# Mutations in a minibinder against a Bradyrhizobium tetratricopeptide repeat protein

Target, a tetratricopeptide repeat protein from Bradyrhizobium: MAEYDAALEIDPNDPTAYASKAITFVVSGRAREAFSPAQLALRISPRDPFAFLWHYWLCHAHLHVREYGEAIDECRRSVNLNNLYWYAYVDLTSAYGATGQLEQAQQSLTELNKLRPDFTVQWYRDLGYSISSNPQFRREFDDIVGGLRKGGAREQ

Starting binder: DELEDFMAKFDELFISFLKRLKKEIDKSGVDDDDEIDVADDASEEFIKKMKRYLKEYKKLKKKQ

Predicted starting complex, target first:
């Protein structure tokens, strides 16, 4: 980690560099290590124009490790900042589905379908598999897909 | 709406970054620590593109 930081030569005022490190941790099956760099990005630039994206990746990381309450909190912050970033509604639908909050899952799914009317569980699973071949990531992603089914998302 | 069109383009950019990141990681065939190091080139390219997109995004948000 220290060598990675030195090799990247990160601008200490550039939140995007820390956020990309967090993303790399998630797709490498190391989601628990993503929180510190993602939170640092938000501490450096709390009103960052891309704060909606950093909150989404915090949400997504929490979902990977089955921390549903935290995921819901972060994804709600994400959609509050930018309600056009439909990925946050996917994760909300999944988290609400996984926790049996089916009314909230339906509300999130309605917003998702407005933005992506062709969205299907199968398409989303294929997308996730296309961004990582890591076995731990894929096991975690399968759980997220399962939450989408429980939340009522259309299979195909 | 200009912001909706921007977000669609941004989505394509971001997925492209994630797929580039996967290629760099897969090409290395290495353990977790080496995977982080190999991702540097994809991350640098992403950072450059995000900085350019930041200007456009700020303009569109200001219009609203």
């Amino acid at each position: 980690m220290a060598e990675y930081d030195a090799a990247l030569e990160i601008d200490p005022n550039d939140p995007t560099a820390y956020a990309s490190k967090a993303i790399t941790f998630v797709v490498s099956g190391r989601a628990r290590e993503a929180f510190s760099p993602a939170q640092l990005a938000l501490r450096i630039s709390p009103r960052d124009p891309f704060a909606f994206l950093w909150h989404y990746w915090l949400c997504h990381a929490h979902l990977h490790v089955r921390e549903y309450g935290e995921a819901i909190d972060e994804c709600r912050r994400s959609v509050n900042l930018n309600n056009l970033y439909w990925y946050a509604y996917v994760d909300l639908t999944s988290a609400y589905g996984a926790t049996g909050q089916l009314e909230q899952a339906q509300q999130s799914l309605t917003e998702l379908n407005k933005l992506r009317p062709d969205f299907t569980v199968q398409w989303y699973r294929d997308l996730g598999y296309s961004i990582s071949s890591n076995p731990q990531f894929r096991r975690e992603f399968d759980d997220i897909v399962g939450g989408l089914r429980k939340g009522g998302a259309r299979e195909q | 709406d200009e912001l909706e069109d921007f977000m669609a383009k941004f989505d394509e950019l971001f997925i492209s970054f994630l797929k580039r990141l996967k290629k760099e990681i897969d090409k290395s065939g290495v353990d977790d620590d080496d995977e982080i190091d190999v991702a540097d080139d994809a991350s640098e390219e992403f950072i450059k593109k995000m900085k350019r997109y930041l200007k456009e995004y700020k303009k569109l948000k200001k219009k609203q």

All structures and effects on binding described here were computational predictions, and none was measured.

## Design 1: I25P+K61R

In this binder, I25P+K61R sharply reduced predicted binding. I25 had only grazed the target's V27 and S28, and K61 its L81, yet the mutant could not be placed reliably. Proline lacks the backbone NH needed for helical hydrogen bonding and may have distorted helix 1. The starting binder remained the incumbent.

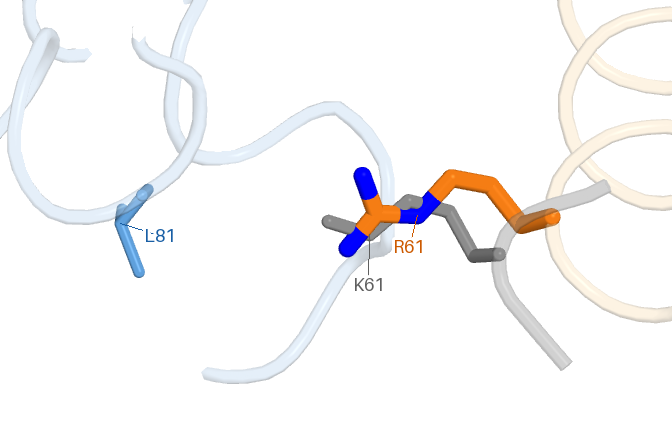
K61R near the target's L81, with the old side chain in gray, the new one in orange and target residues in blue. The close-ups each come from a single predicted structure, whose polar contacts are dashed; a bond that most other predictions lack is treated as absent in the text.

## Design 2: F46Y+L54K

When it came to F46Y+L54K, predicted binding got better, and this design became the incumbent. Both positions lay in helix 2. Y46 rested on the target's T16, as phenylalanine had. K54 preserved leucine's packing against the target's P49 and F50 and added a salt bridge to its D48. Lysine plausibly suited this site by combining a hydrocarbon stem with a positive tip, although neither mutation was tested alone.

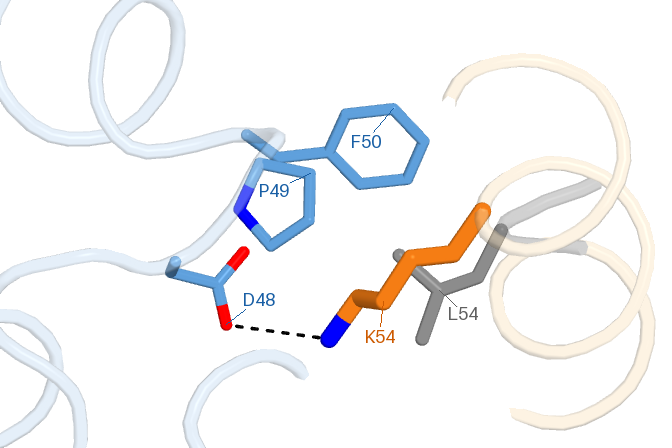
L54K beside the target's D48, P49 and F50.

## Design 3: M7L+E44Y+K54I

With M7L+E44Y+K54I applied, binding was presumably much reduced. No trustworthy complex emerged. In the incumbent, M7 lay against the target's F52, L84 and Y85, while E44 had no stable partner. Isoleucine could not reproduce the salt bridge from K54 to the target's D48, but the other mutations may also have contributed.

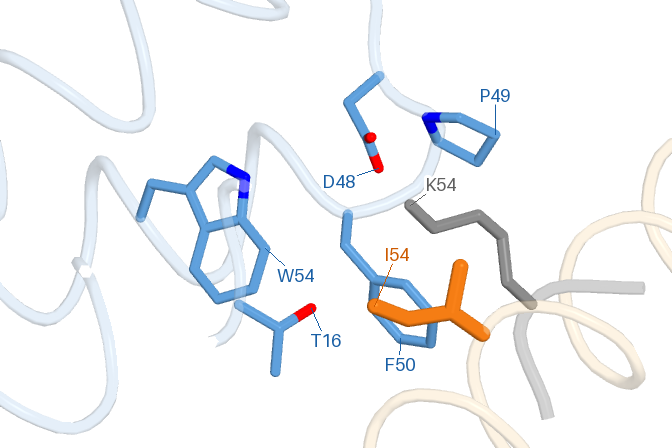
K54I with the target's T16, D48, P49, F50 and W54.

## Design 4: K19R+D32V

K19R+D32V left predicted binding essentially as it was and was not retained. In helix 1, R19 brushed the target's L127 and S130, where lysine had made no lasting contact. In the loop, V32 still leaned on the target's R30, though without the backbone hydrogen bond seen with aspartate. An acidic side chain therefore appeared dispensable there.

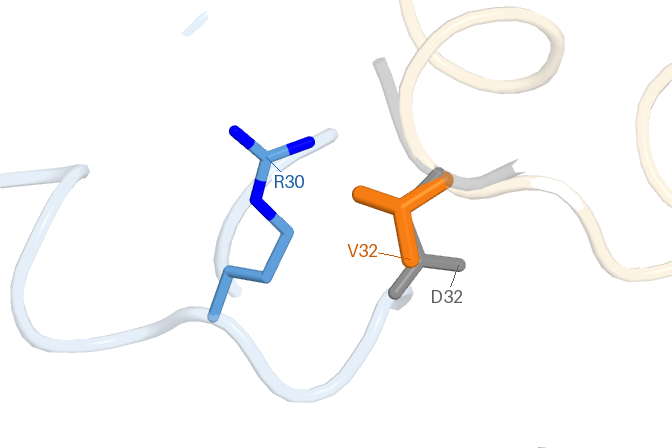
D32V next to the target's R30.

## Design 5: D34Q+E44K+K58V

With D34Q+E44K+K58V, the modelled association seemed to hold, and the incumbent stayed. Neither loop position 34 nor position 44 in helix 2 engaged the target consistently, before or after mutation. V58 met the target's P49 as lysine had, suggesting that this contact needed only some nonpolar surface.

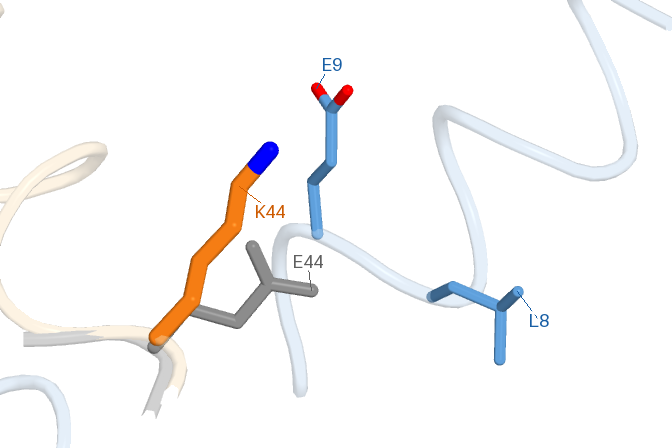
E44K near the target's L8 and E9.

## Design 6: D11I+D40I+E44M

As a result of D11I+D40I+E44M, predicted affinity fell steeply, and the binder's position on the target became uncertain. The binder's D11 had packed and hydrogen bonded with the target's Y87, a bond that isoleucine's side chain could not form. Any relief from removing the binder's D40 from beside the target's similarly charged E9 was evidently insufficient.

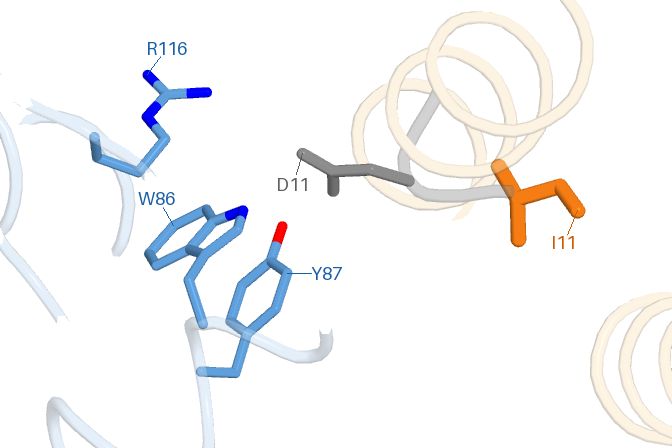
D11I, laid onto the earlier design's pose, with the target's W86, Y87 and R116.

## Design 7: L3W+D26Y+D32W

In this binder, L3W+D26Y+D32W greatly reduced computed binding. W3 kept leucine's contact with the target's L84, and Y26 hydrogen bonded to the target's S133, which aspartate had only skimmed. However, W32 left the target's R30 for V27 and S28, and the binder's Y57 lost its bond to the target's N82. The bulkier side chains may have shifted the binder as a whole.

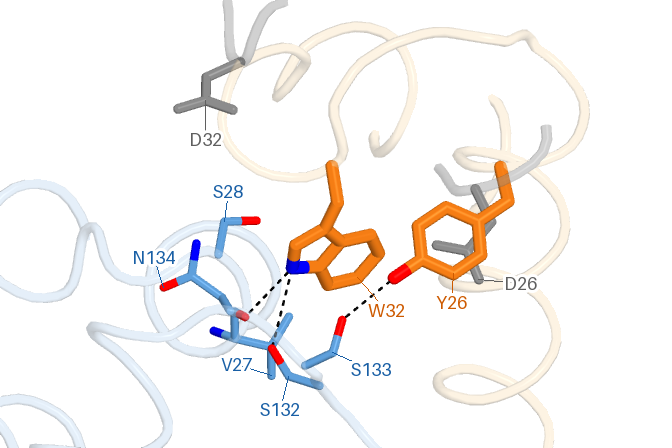
D32W and D26Y with the target's V27, S28, S132, S133 and N134, the old binder being laid onto the new pose.

## Design 8: F17L+I47T

For F17L+I47T, predicted binding got far worse. In helix 1, F17 had rested on the target's I23, which L17 no longer reached reliably. In helix 2, I47 had covered the target's T16 and A17, whereas the smaller, more polar T47 met only T16. Thinner nonpolar packing from both helices was a likely explanation.

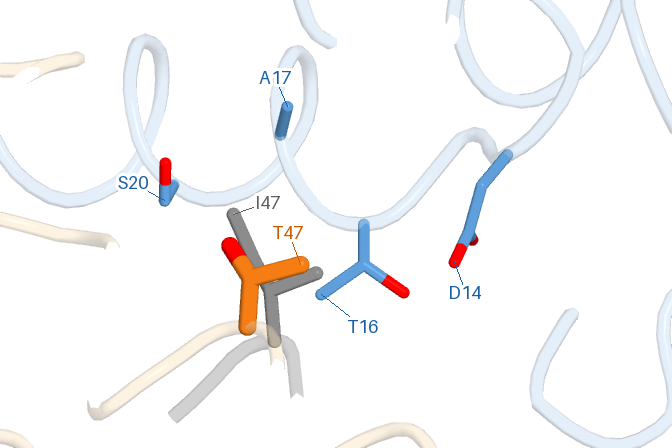
I47T among the target's D14, T16, A17 and S20.

## Design 9: F14L+D32V+I36M

With F14L+D32V+I36M applied, binding was presumably enhanced, and this design became the incumbent. L14 in helix 1 kept phenylalanine's contact with the target's W57, and V32 kept both the packing and the backbone hydrogen bond with the target's R30. M36 in helix 2 lay on the target's T24 and F25, giving up isoleucine's contact with K21.

D32V had made little difference alongside K19R, which hinted that L14 or the flexible M36 fitted better. The contacts themselves did not explain the gain.

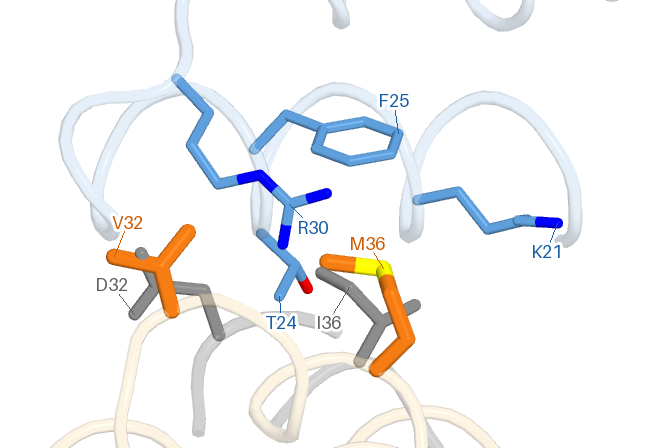
I36M and D32V with the target's K21, T24, F25 and R30.

## Design 10: K22Q+M36Y

K22Q+M36Y weakened predicted binding. In helix 1, K22 had stretched along the target's S130, I131 and S132, and the shorter glutamine lost S130. Y36 abandoned methionine's place on the target's T24 and F25 and only grazed K21, perhaps because its rigid ring fitted poorly. The binder's L14 also left the target's W57.

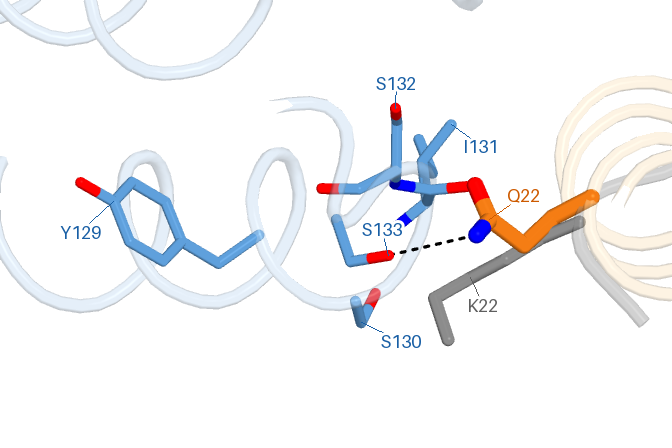
K22Q beside the target's Y129, S130, I131, S132 and S133.

## Design 11: F6V+Y53Q

With F6V+Y53Q, the modelled association seemed to hold, leaving the incumbent in place. The binder's F6 and Y53, one on each helix, had only skirted the target's F50. V6 lost that marginal contact and Q53 kept it, so neither ring appeared important to the interface.

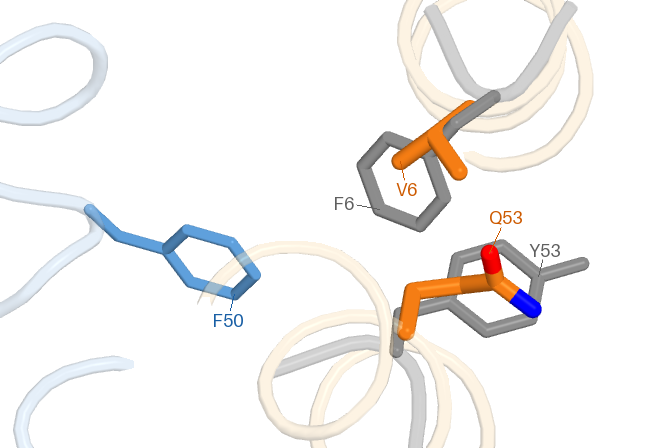
Y53Q and F6V near the target's F50.

## Design 12: F10W+K51N+Y57M

As a result of F10W+K51N+Y57M, predicted affinity decreased markedly. In helix 1, F10 had nestled among the target's F50, F52, L53 and Y85, and the larger tryptophan lost F50. Y57 in helix 2 had covered the target's P49, F50 and F52 and hydrogen bonded to N82, but methionine kept only F50. N51 formed hydrogen bonds to the target's D14, which lysine had packed against, and to T16. These apparently could not offset the disturbed packing.

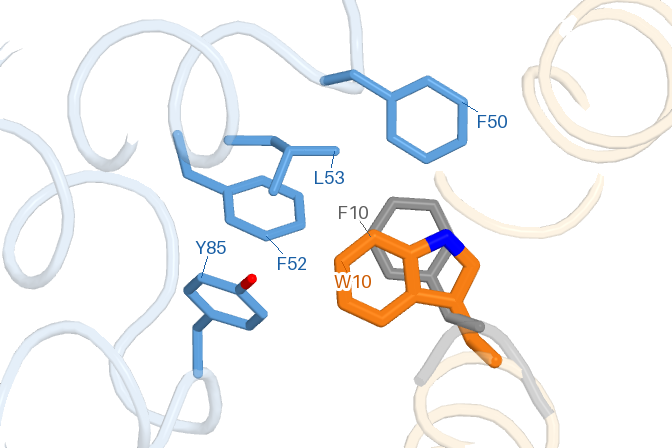
F10W against the target's F50, F52, L53 and Y85.

## Design 13: F10M+Y57L+K61L

In this binder, F10M+Y57L+K61L did not appreciably alter predicted binding and was not adopted. M10 retained the target's F50 and F52, L57 retained its P49 and F50, and L61 lost lysine's faint contact with its L81. Neither aromatic ring nor the bond to the target's N82 was thus indispensable. Keeping nonpolar side chains against F50 from both positions may have sufficed.

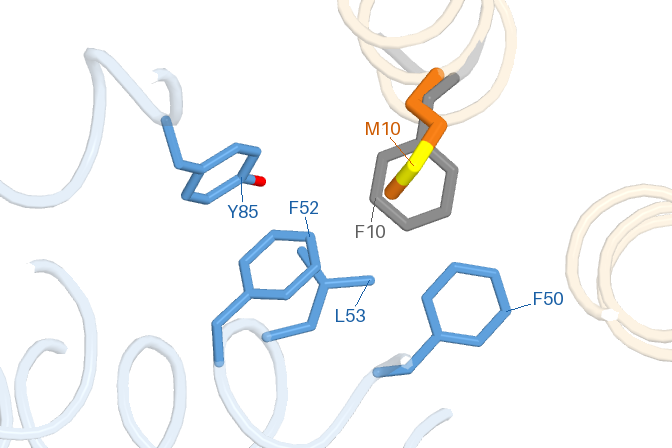
F10M with the target's F50, F52, L53 and Y85.

## Design 14: M7L+M36I+E44K

Turning to M7L+M36I+E44K, predicted binding got worse. L7 held the target's L84 but lost F52 and Y85, and I36 moved from the target's T24 and F25 to R30. K44 removed a negative charge near the target's E9 but merely brushed L8. Since E44K had been tolerated in design 5, losing the reach of the methionines was the likelier cause.

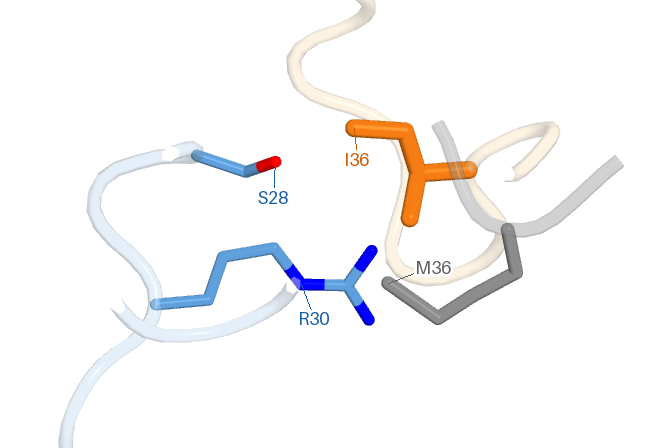
M36I with the target's S28 and R30, the old binder being laid onto the new pose.

## Design 15: L3M+F17Y+K54I

With L3M+F17Y+K54I applied, binding was presumably reduced by a wide margin. M3 stayed on the target's L84. Y17 lost phenylalanine's packing on the target's I23 and only skimmed S20 and T24, possibly because its hydroxyl suited that nonpolar contact poorly. I54 kept the target's F50 but lost P49 and the salt bridge to D48. Both changes echoed earlier setbacks at these binder positions, though neither was isolated.

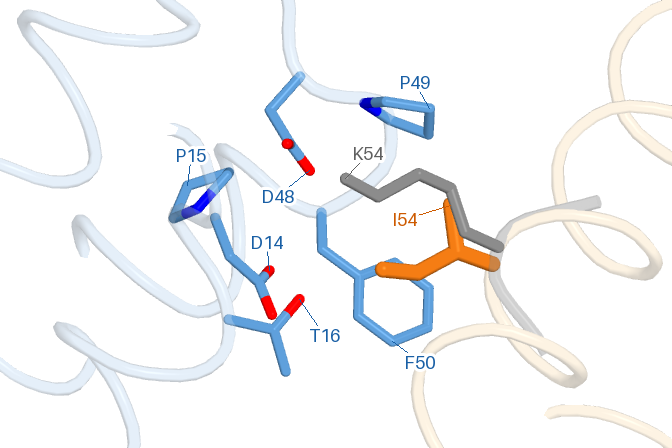
K54I with the target's D14, P15, T16, D48, P49 and F50.

## Design 16: D11H+S43P+E44K

D11H+S43P+E44K severely weakened predicted binding. H11 preserved aspartate's hydrogen bond to the target's Y87 and also touched W86, while K44 found no stable partner. P43 pressed on the target's L8, whereas serine had grazed S20. Proline may have bent helix 2, as the binder's L14, F17 and M36 all lost contacts. Losing the negative charge at position 11 may also have mattered.

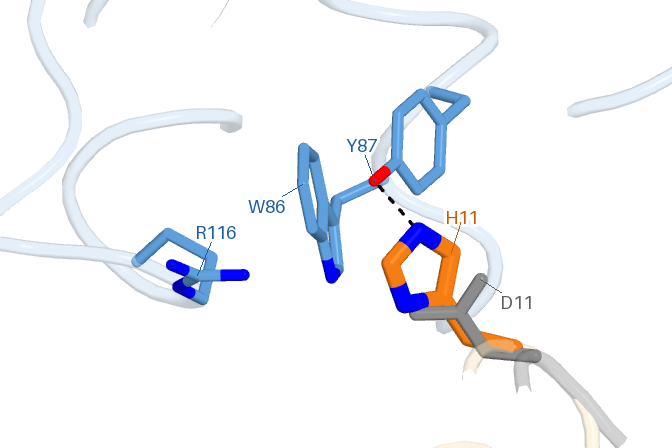
D11H beside the target's W86, Y87 and R116.

## Design 17: F6Y+I15V+K51M

With F6Y+I15V+K51M, the modelled association seemed to deteriorate. Y6 lost a slight contact with the target's F50, and V15 remained, like isoleucine, at the fringe of the target's Y87 and L127. M51 packed on the target's D11 as well as D14. Replacing a positive side chain with a nonpolar one beside these aspartates was plausibly unfavorable.

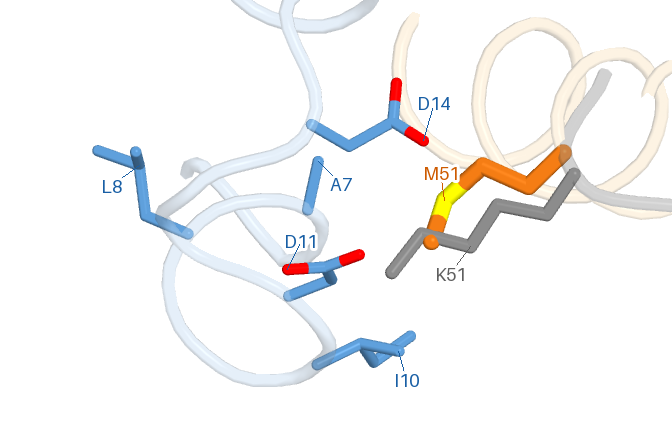
K51M with the target's A7, L8, I10, D11 and D14.

## Design 18: L18W+Y57F

As a result of L18W+Y57F, computed affinity dropped sharply. F57 kept tyrosine's packing on the target's P49, F50 and F52 but lacked the bond to N82, a loss tolerated in design 13. In helix 1, W18 extended beyond leucine's partner, the target's I131, to I23 and W57. The binder's F17 and L14 lost those same partners, suggesting that tryptophan had crowded out its neighbors.

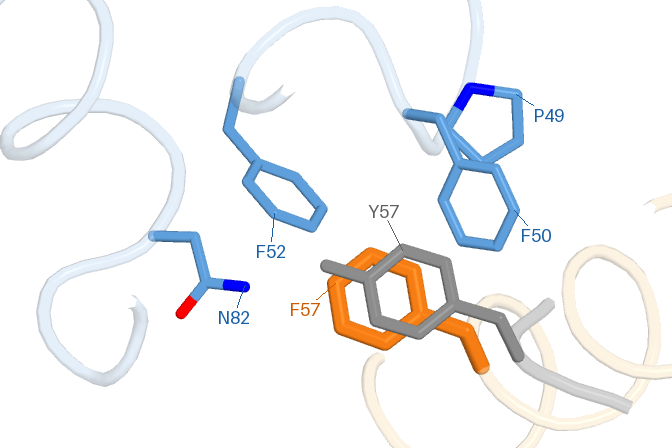
Y57F with the target's P49, F50, F52 and N82.

## Design 19: F6L+E44S+Y57E

In this binder, F6L+E44S+Y57E strongly reduced predicted binding. Neither L6 nor S44 made a lasting contact, but other mutations at these positions had been tolerated. E57 scarcely reached the target's P49 and lost F50, F52 and N82. A carboxylate was probably a poor match for this largely nonpolar patch.

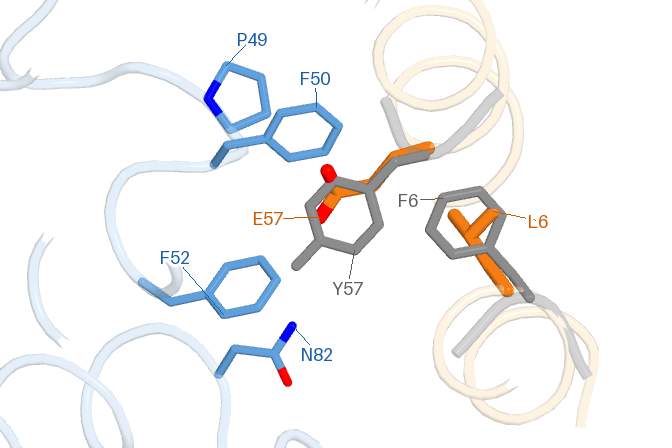
Y57E and F6L near the target's P49, F50, F52 and N82.

## The final binder and what the target favored

Design 9 was the best overall. It carried F14L+D32V+I36M+F46Y+L54K and was predicted to bind far better than the starting binder, with a confidently modelled interface.

Final binder: DELEDFMAKFDELLISFLKRLKKEIDKSGVDVDDEMDVADDASEEYIKKMKRYKKEYKKLKKKQ

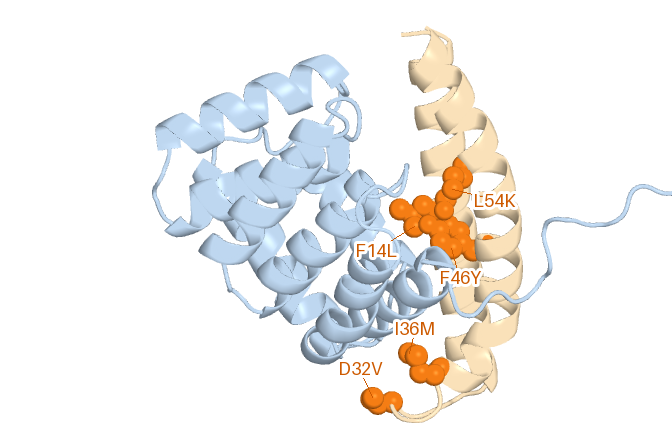
The final complex, with the target in pale blue, the binder in pale orange and side chains that differ from the start as orange spheres.

Because mutations came in groups, the preferences at single positions remained inferences. The predictions favored nonpolar coverage of the target's P49, F50, F52, L84 and Y85, supplied by methionine at binder position 7, phenylalanine or methionine at 10, and tyrosine or leucine at 57. Elsewhere, they favored the binder's L14 on the target's W57, F17 on I23, L18 on I131, M36 on T24 and F25, and I47 on T16 and A17.

Among polar side chains, the predictions favored lysine at binder position 54, which both packed and paired with the target's D48. They also favored keeping the binder's D11 at the target's Y87, K22 along S130 to S132, and K51 beside D14. Binder positions 6, 19, 34, 44, 53, 58 and 61 appeared more permissive.

The predictions disfavored proline within either helix, tryptophan at binder positions 10, 18 or 32, a negative charge at 57, and the loss of lysine at 54. Side chains that fitted without displacing their neighbors generally fared better than larger ones that reached more of the target.